Antibody Fv designs against WspC

The target was the Pseudomonas chemotaxis protein methyltransferase WspC, or a portion of it: MFYWLGLLSEVEGSVAQAQGFYRKALYLQPQHSESLAQLAALLAAQGDSAGARRLQDRAARGANKQGNH

The starting antibody Fv was: VH: QVQLQQSGPRLVRPSQTLSLTCAISGDSVTNSDNVWSWIRQSPSRGLEWLGRTMYFSRWFNDYAVSVKSRITVNPDTSRNQFTLQLNSVTPEDTALYYCARIYLDDDGDYYNYFDYWGQGTLVTVSS VL: QSALTQPASVSGSPGQSITISCTGTSSNIGGGHPVNWYQQHPDKAPKVLLYEATKRPSGVSSRFSGSKSGNTASLTISGLQAEDQADYHCSSLANNGEEVFGGGTKLTVL

The site was mostly helical. Target Y27 was surrounded by the antibody's loops, with the hydrophobic F2, L5, F21, L28 and P30 and the basic R23, K24, R58 and R61 also in contact. Below, antibody residues are marked heavy or light, and unmarked residues belong to the target. Numbering runs sequentially along each chain. All structures and binding effects described here were computed rather than measured.

The first design combined heavy S32->E, heavy M54->Q and heavy D106->Q. The serine had made a backbone hydrogen bond to K24, the methionine had rested against F2 and K24, and the aspartate had formed a salt bridge with R23. Predicted engagement of the target stayed about the same. The new side chains could not be placed reliably, and the starting design remained the current lead.

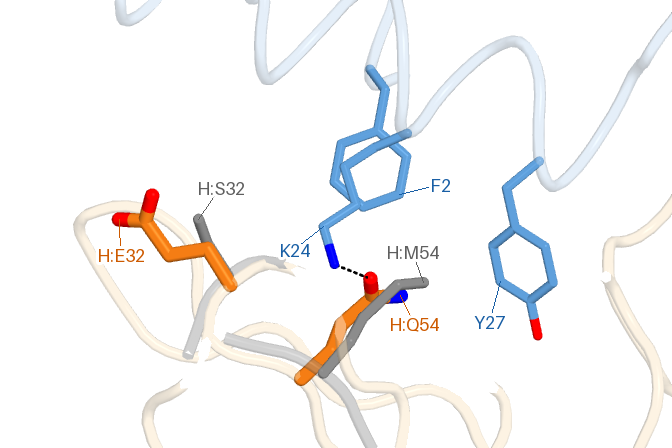
Heavy M54->Q and heavy S32->E are shown with target F2, K24 and Y27, with old side chains in gray, new ones in orange and target residues in blue. Throughout, dashed lines are the polar contacts of just the one model drawn; only those that persist from model to model count as bonds in the text.

Light E99->W replaced a CDR-L3 glutamate that hydrogen-bonded to Y27. With this mutation, the antibody was expected to grip the target about as tightly as the current lead. The modelled complex was too uncertain to show what the tryptophan did, and it was not kept.

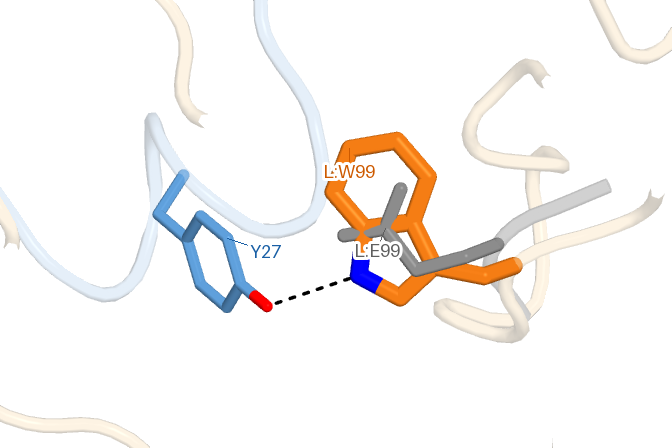
Light E99->W is shown with target Y27.

Heavy M54->V, heavy D106->A and heavy Y110->K came next. The methionine had touched F2 and K24, the aspartate had paired with R23, and the tyrosine had lain against P30 and R58. The set was predicted to leave binding essentially unchanged. No dependable structure emerged to explain this, and the current lead stood.

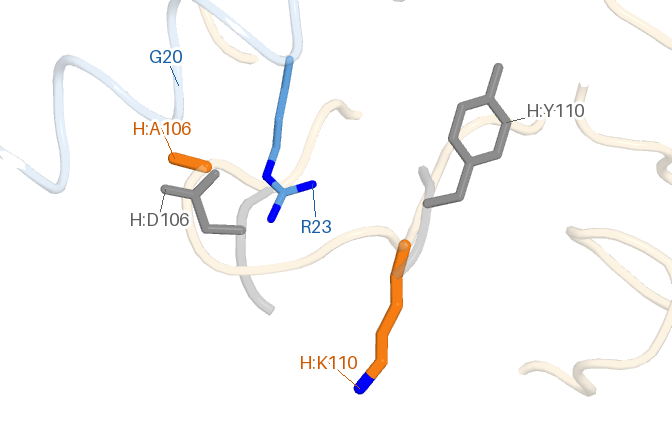
Heavy D106->A and heavy Y110->K appear with target G20 and R23, with the old binder laid onto the new pose.

Another design joined heavy V35->I, heavy M54->A and heavy Y55->L. The valine had contacted Y27 and the methionine F2 and K24, while the tyrosine had only grazed K24. Computed engagement waned, and the design was dropped. Its placement on the target was uncertain, and no single mutation could be blamed.

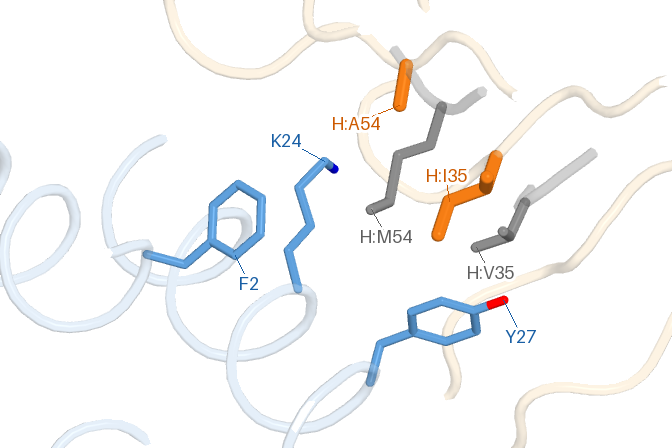
Heavy M54->A and heavy V35->I are drawn with target F2, K24 and Y27.

Heavy F56->I was made with light G31->P and light G97->K. The CDR-H2 phenylalanine had covered Q17, G20, F21 and K24. Light G31 had brushed target Q31 and K65, and light G97 had just reached L28. This antibody was predicted to grip far more tightly than the current lead, and it took over with all three mutations.

The isoleucine still met G20, F21 and K24, the proline skimmed K65, Q66 and G67, and the lysine settled against L28. Heavy L104 gained contact with K24, while light H33 left P30. A more compact hydrophobic group on the helix and added packing at L28 may both have helped, but their contributions were not separated.

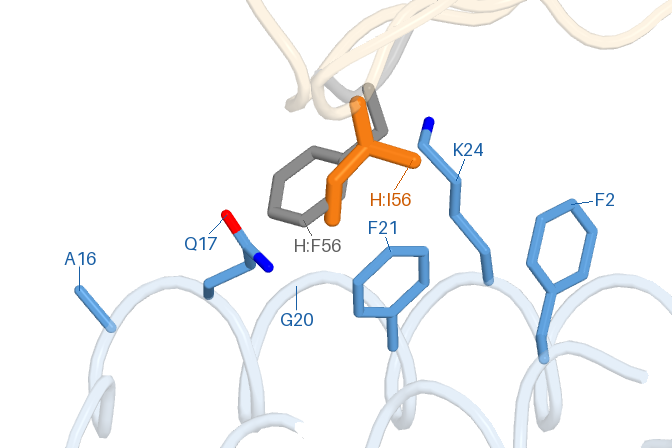
Heavy F56->I is shown with target F2, A16, Q17, G20, F21 and K24.

Heavy M54->D put an acid in place of the CDR-H2 methionine that touched F2 and K24. It was predicted to leave the antibody about as good a binder as the current lead, and was not adopted. The aspartate formed a salt bridge with K24 but gave up F2, and heavy S32 and heavy L104 lost their contacts with K24. Elsewhere, heavy D33 paired with R23, heavy D107 paired with R54, and heavy S57 reached Q17. The gains and losses may have roughly cancelled.

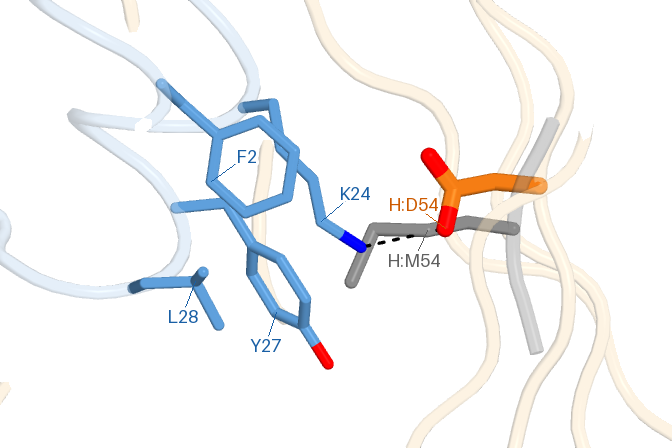
Heavy M54->D appears with target F2, K24, Y27 and L28.

Heavy Y55->W enlarged a CDR-H2 ring that only grazed K24. Modelled engagement persisted at about the same level, so the tyrosine stayed. The tryptophan also made only glancing contact with K24, although heavy D107 gained a salt bridge with R54. The position probably lay too far toward the rim for a larger ring to matter.

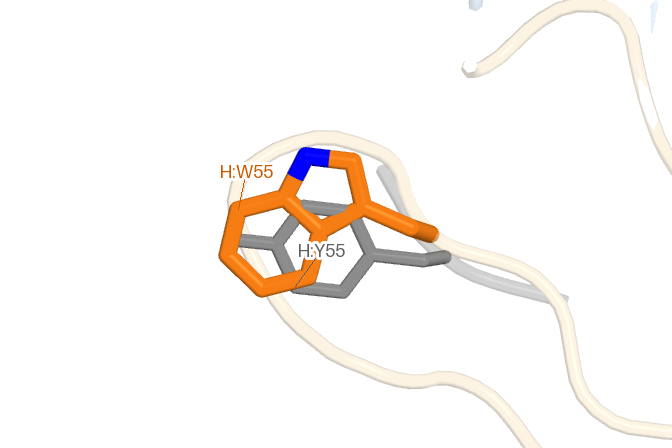
Heavy Y55->W is shown with no target residue close enough to be drawn.

Heavy I102->T changed a CDR-H3 isoleucine that sat against Y27. Once it was made, the antibody was expected to hold the target more loosely than the current lead. Threonine still touched Y27, heavy N34 gained a backbone hydrogen bond to K24, and heavy D107 paired with R54. A smaller, more polar side chain probably made a poorer partner for the aromatic ring, and the isoleucine was retained.

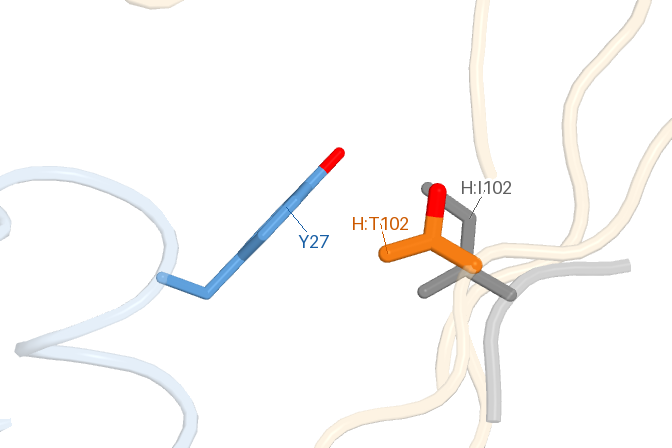
Heavy I102->T is drawn with target Y27.

Heavy Y110->K, heavy N112->L and light A53->D were tried together. The tyrosine had contacted P30 and R58, the asparagine had met Y27, and the alanine had brushed H69. The prediction was a poorer binder, and the current lead stayed. The leucine reached Y27 and P30, but neither the lysine nor the aspartate found a consistent partner. New polar contacts elsewhere with R23, K24 and R54 did not compensate. Trading an aromatic ring for a positive charge near R58 may have hurt, though an earlier combination containing heavy Y110->K had been neutral.

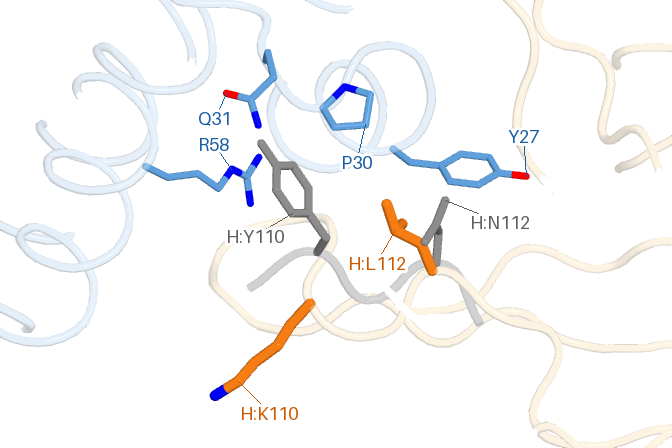
Heavy Y110->K and heavy N112->L appear with target Y27, P30, Q31 and R58.

Heavy D33->R reversed the charge of a CDR-H1 residue that scarcely reached R23. Predicted engagement intensified, and this design became the current lead. The arginine lay against R23 despite their like charges. Heavy V35 gained contact with K24, heavy S57 with Q17 and heavy L104 with R23, while heavy D107 lost a backbone hydrogen bond to R54. Arginines can stack through their flat guanidinium groups, and the added packing may have outweighed the repulsion.

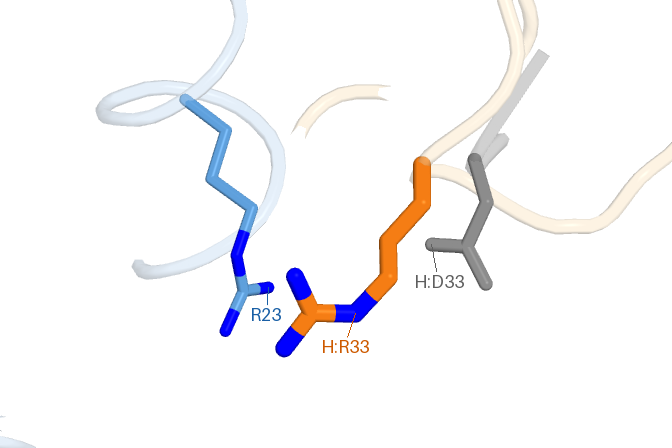
Heavy D33->R is shown with target R23.

The next design carried heavy M54->A, heavy F60->R and light K97->H. The methionine had touched F2 and K24, the phenylalanine had nestled among M1, F2, L5 and F21, and the lysine had rested on L28. The computed grip was far looser than that of the current lead, and none was kept. The histidine preserved the L28 contact, but the alanine only skimmed K24, and the arginine retained just F2 and F21. Neighboring contacts with K24 and Q17 also disappeared. A charge on the hydrophobic patch was a plausible cause, alongside the loss of the methionine's bulk.

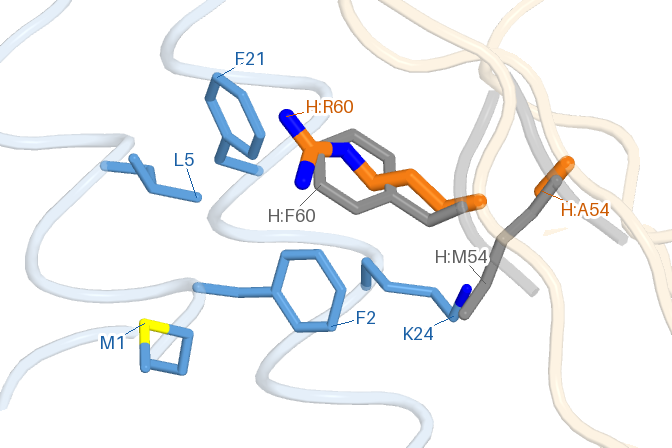
Heavy F60->R and heavy M54->A are drawn with target M1, F2, L5, F21 and K24.

Heavy D106->M was combined with light P34->V and light L93->Q. The aspartate had paired with R23 and touched L43, the proline had met P30, and the leucine had lain against Y27 and L28. These mutations were predicted to make a poorer binder and were set aside. The methionine contacted R23 and L26, the valine kept P30, and the glutamine touched L28 and hydrogen-bonded to the Y27 backbone. Heavy G108 lost its backbone hydrogen bond to R61. The missing salt bridge may have contributed, although earlier combinations had removed that aspartate without a net cost.

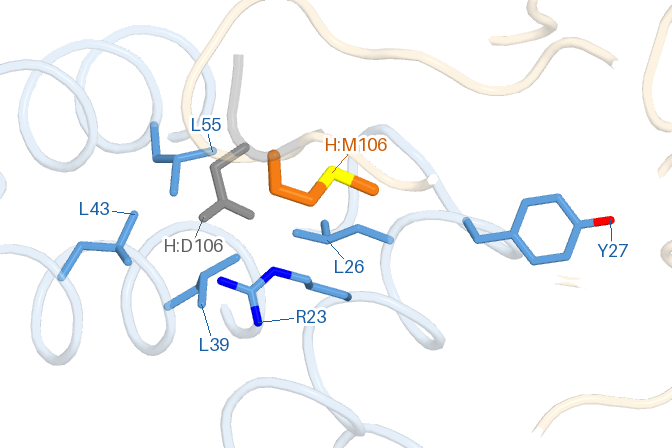
Heavy D106->M appears with target R23, L26, Y27, L39, L43 and L55.

Light E99->L exchanged the glutamate that hydrogen-bonded to Y27 for a nonpolar side chain. Modelled engagement weakened, and the glutamate stayed. The leucine hardly reached Y27, and light L93 also lost contact with that residue, though light K97 gained a hydrogen bond to the L28 backbone. Leaving Y27 less enclosed was a likely reason. The glutamate's hydrogen bond may not have been the whole explanation, since tryptophan had been tolerated here in the starting design.

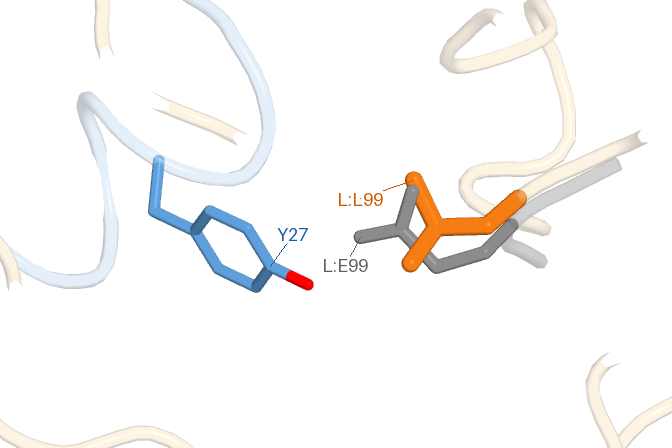
Light E99->L is shown with target Y27.

Heavy S57->G, heavy F60->R and heavy D106->T followed. The serine had touched Q17, the phenylalanine had covered M1, F2, L5 and F21, and the aspartate had engaged R23 and L43. The antibody was expected to grip far more loosely than the current lead, and was discarded. Its new contacts could not be assigned with confidence. Both designs containing heavy F60->R had fallen sharply, which cast suspicion on that mutation without isolating it.

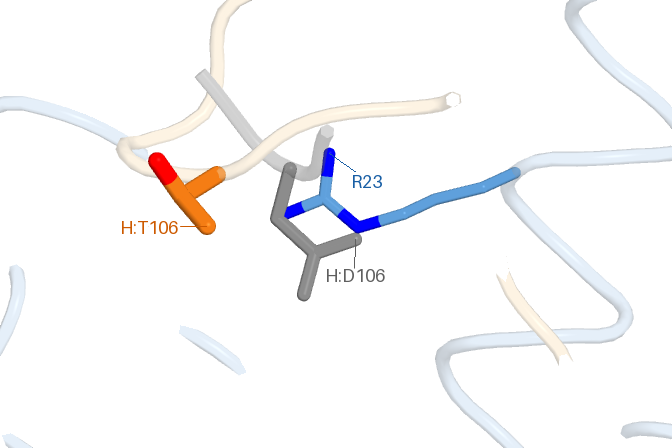
Heavy D106->T is drawn with target R23, with the old binder superimposed on the new pose.

Heavy L104->F altered a CDR-H3 leucine that fitted against R23, K24 and Y27. It was predicted to leave the antibody a far poorer binder, so the leucine remained. Of those partners, the phenylalanine kept only R23. Heavy G108 lost its backbone hydrogen bond to R61, while heavy D107 paired with R54 and heavy Y110 reached L26. The larger, flat ring apparently could not occupy the space that the branched leucine had filled.

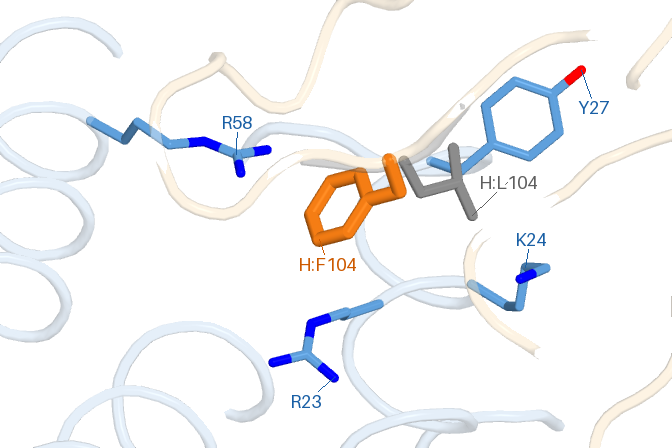
Heavy L104->F appears with target R23, K24, Y27 and R58.

Heavy M54->A was then made with light P31->T and light E99->T. The methionine had contacted F2 and K24, the proline had by now come to rest on H69, and the glutamate had hydrogen-bonded to Y27. Predicted engagement waned, leaving the current lead in place. The alanine only brushed K24, light T31 had no lasting contact, and light T99 just grazed Y27. Heavy V35 also left Y27, and heavy Y110 exchanged P30 for L26. The cost may have been spread across these losses.

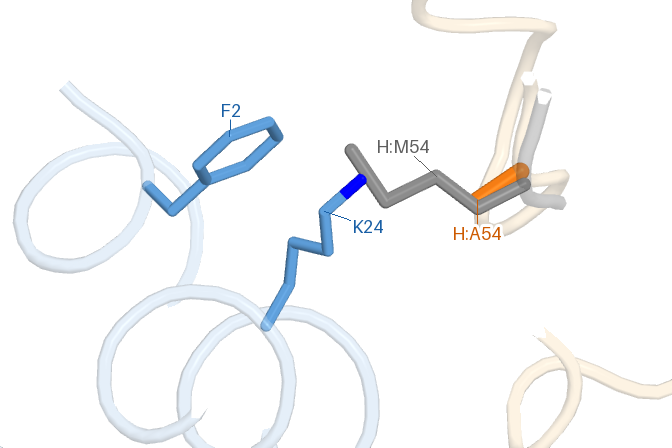
Heavy M54->A is shown with target F2 and K24.

Heavy M54->D was tried again, now alongside heavy R33, replacing the methionine that touched F2 and K24. The antibody was predicted to grip more tightly than the current lead, and the mutation was kept. The aspartate lay against K24 and formed a salt bridge with it, and heavy D107 paired with R54. Heavy S32 and heavy V35 lost their contacts with K24, heavy I56 left Q17, and the positive charge of heavy R52 came close to K24.

The earlier, neutral test of this mutation differed only at heavy position 33, so its value appeared to depend on that residue. An added acid may have been better accommodated once heavy D33 had become arginine, but the contacts did not clearly explain the difference.

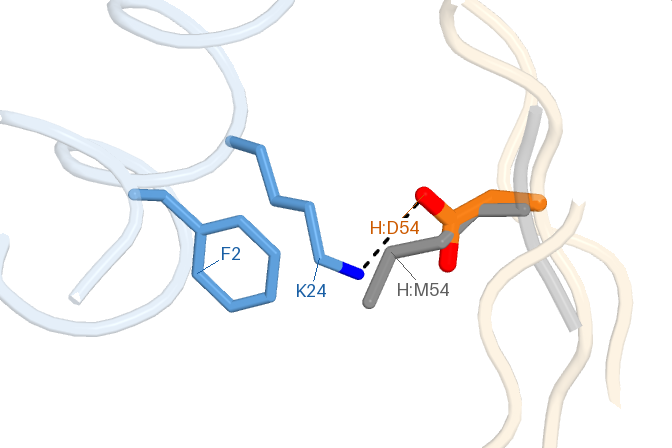
Heavy M54->D is drawn with target F2 and K24.

That design was the best overall, with a confidently modelled interface and far better predicted binding than the start. It carried heavy D33->R, heavy M54->D, heavy F56->I, light G31->P and light G97->K: VH: QVQLQQSGPRLVRPSQTLSLTCAISGDSVTNSRNVWSWIRQSPSRGLEWLGRTDYISRWFNDYAVSVKSRITVNPDTSRNQFTLQLNSVTPEDTALYYCARIYLDDDGDYYNYFDYWGQGTLVTVSS VL: QSALTQPASVSGSPGQSITISCTGTSSNIGPGHPVNWYQQHPDKAPKVLLYEATKRPSGVSSRFSGSKSGNTASLTISGLQAEDQADYHCSSLANNKEEVFGGGTKLTVL

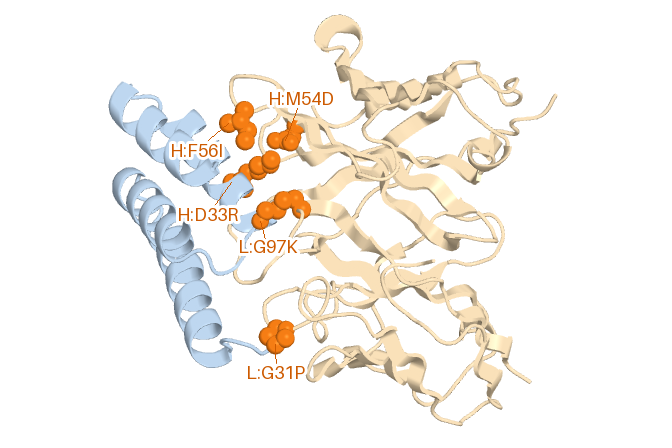
The whole final complex is shown with the target in pale blue, the binder in pale orange and the side chains that differ from the start as orange spheres.

Taken together, the predictions favored close, well-shaped packing around target Y27. Single mutations gave the clearest support for branched hydrophobic residues at heavy I102 and heavy L104, and for the hydrogen-bonding light E99 over leucine. Heavy V35, heavy R52, heavy N112 and light L93 completed that enclosure. On evidence from combined mutations, the predictions also favored aromatic heavy F60 on the F2, L5 and F21 patch, compact heavy I56 over G20, and a side chain at light 97 long enough to reach L28.

The best design met the target's basic residues with acids: heavy D54 at K24, heavy D106 at R23, heavy D107 at R54 and heavy D109 at R61. Charge alone was an unreliable guide, since arginine was favored at heavy 33 beside R23, and heavy D54 helped only in its presence. The predictions argued against a small polar residue at heavy 102, a bulky ring at heavy 104, replacements that left Y27 less covered and, with less certainty, a positive charge at heavy 60.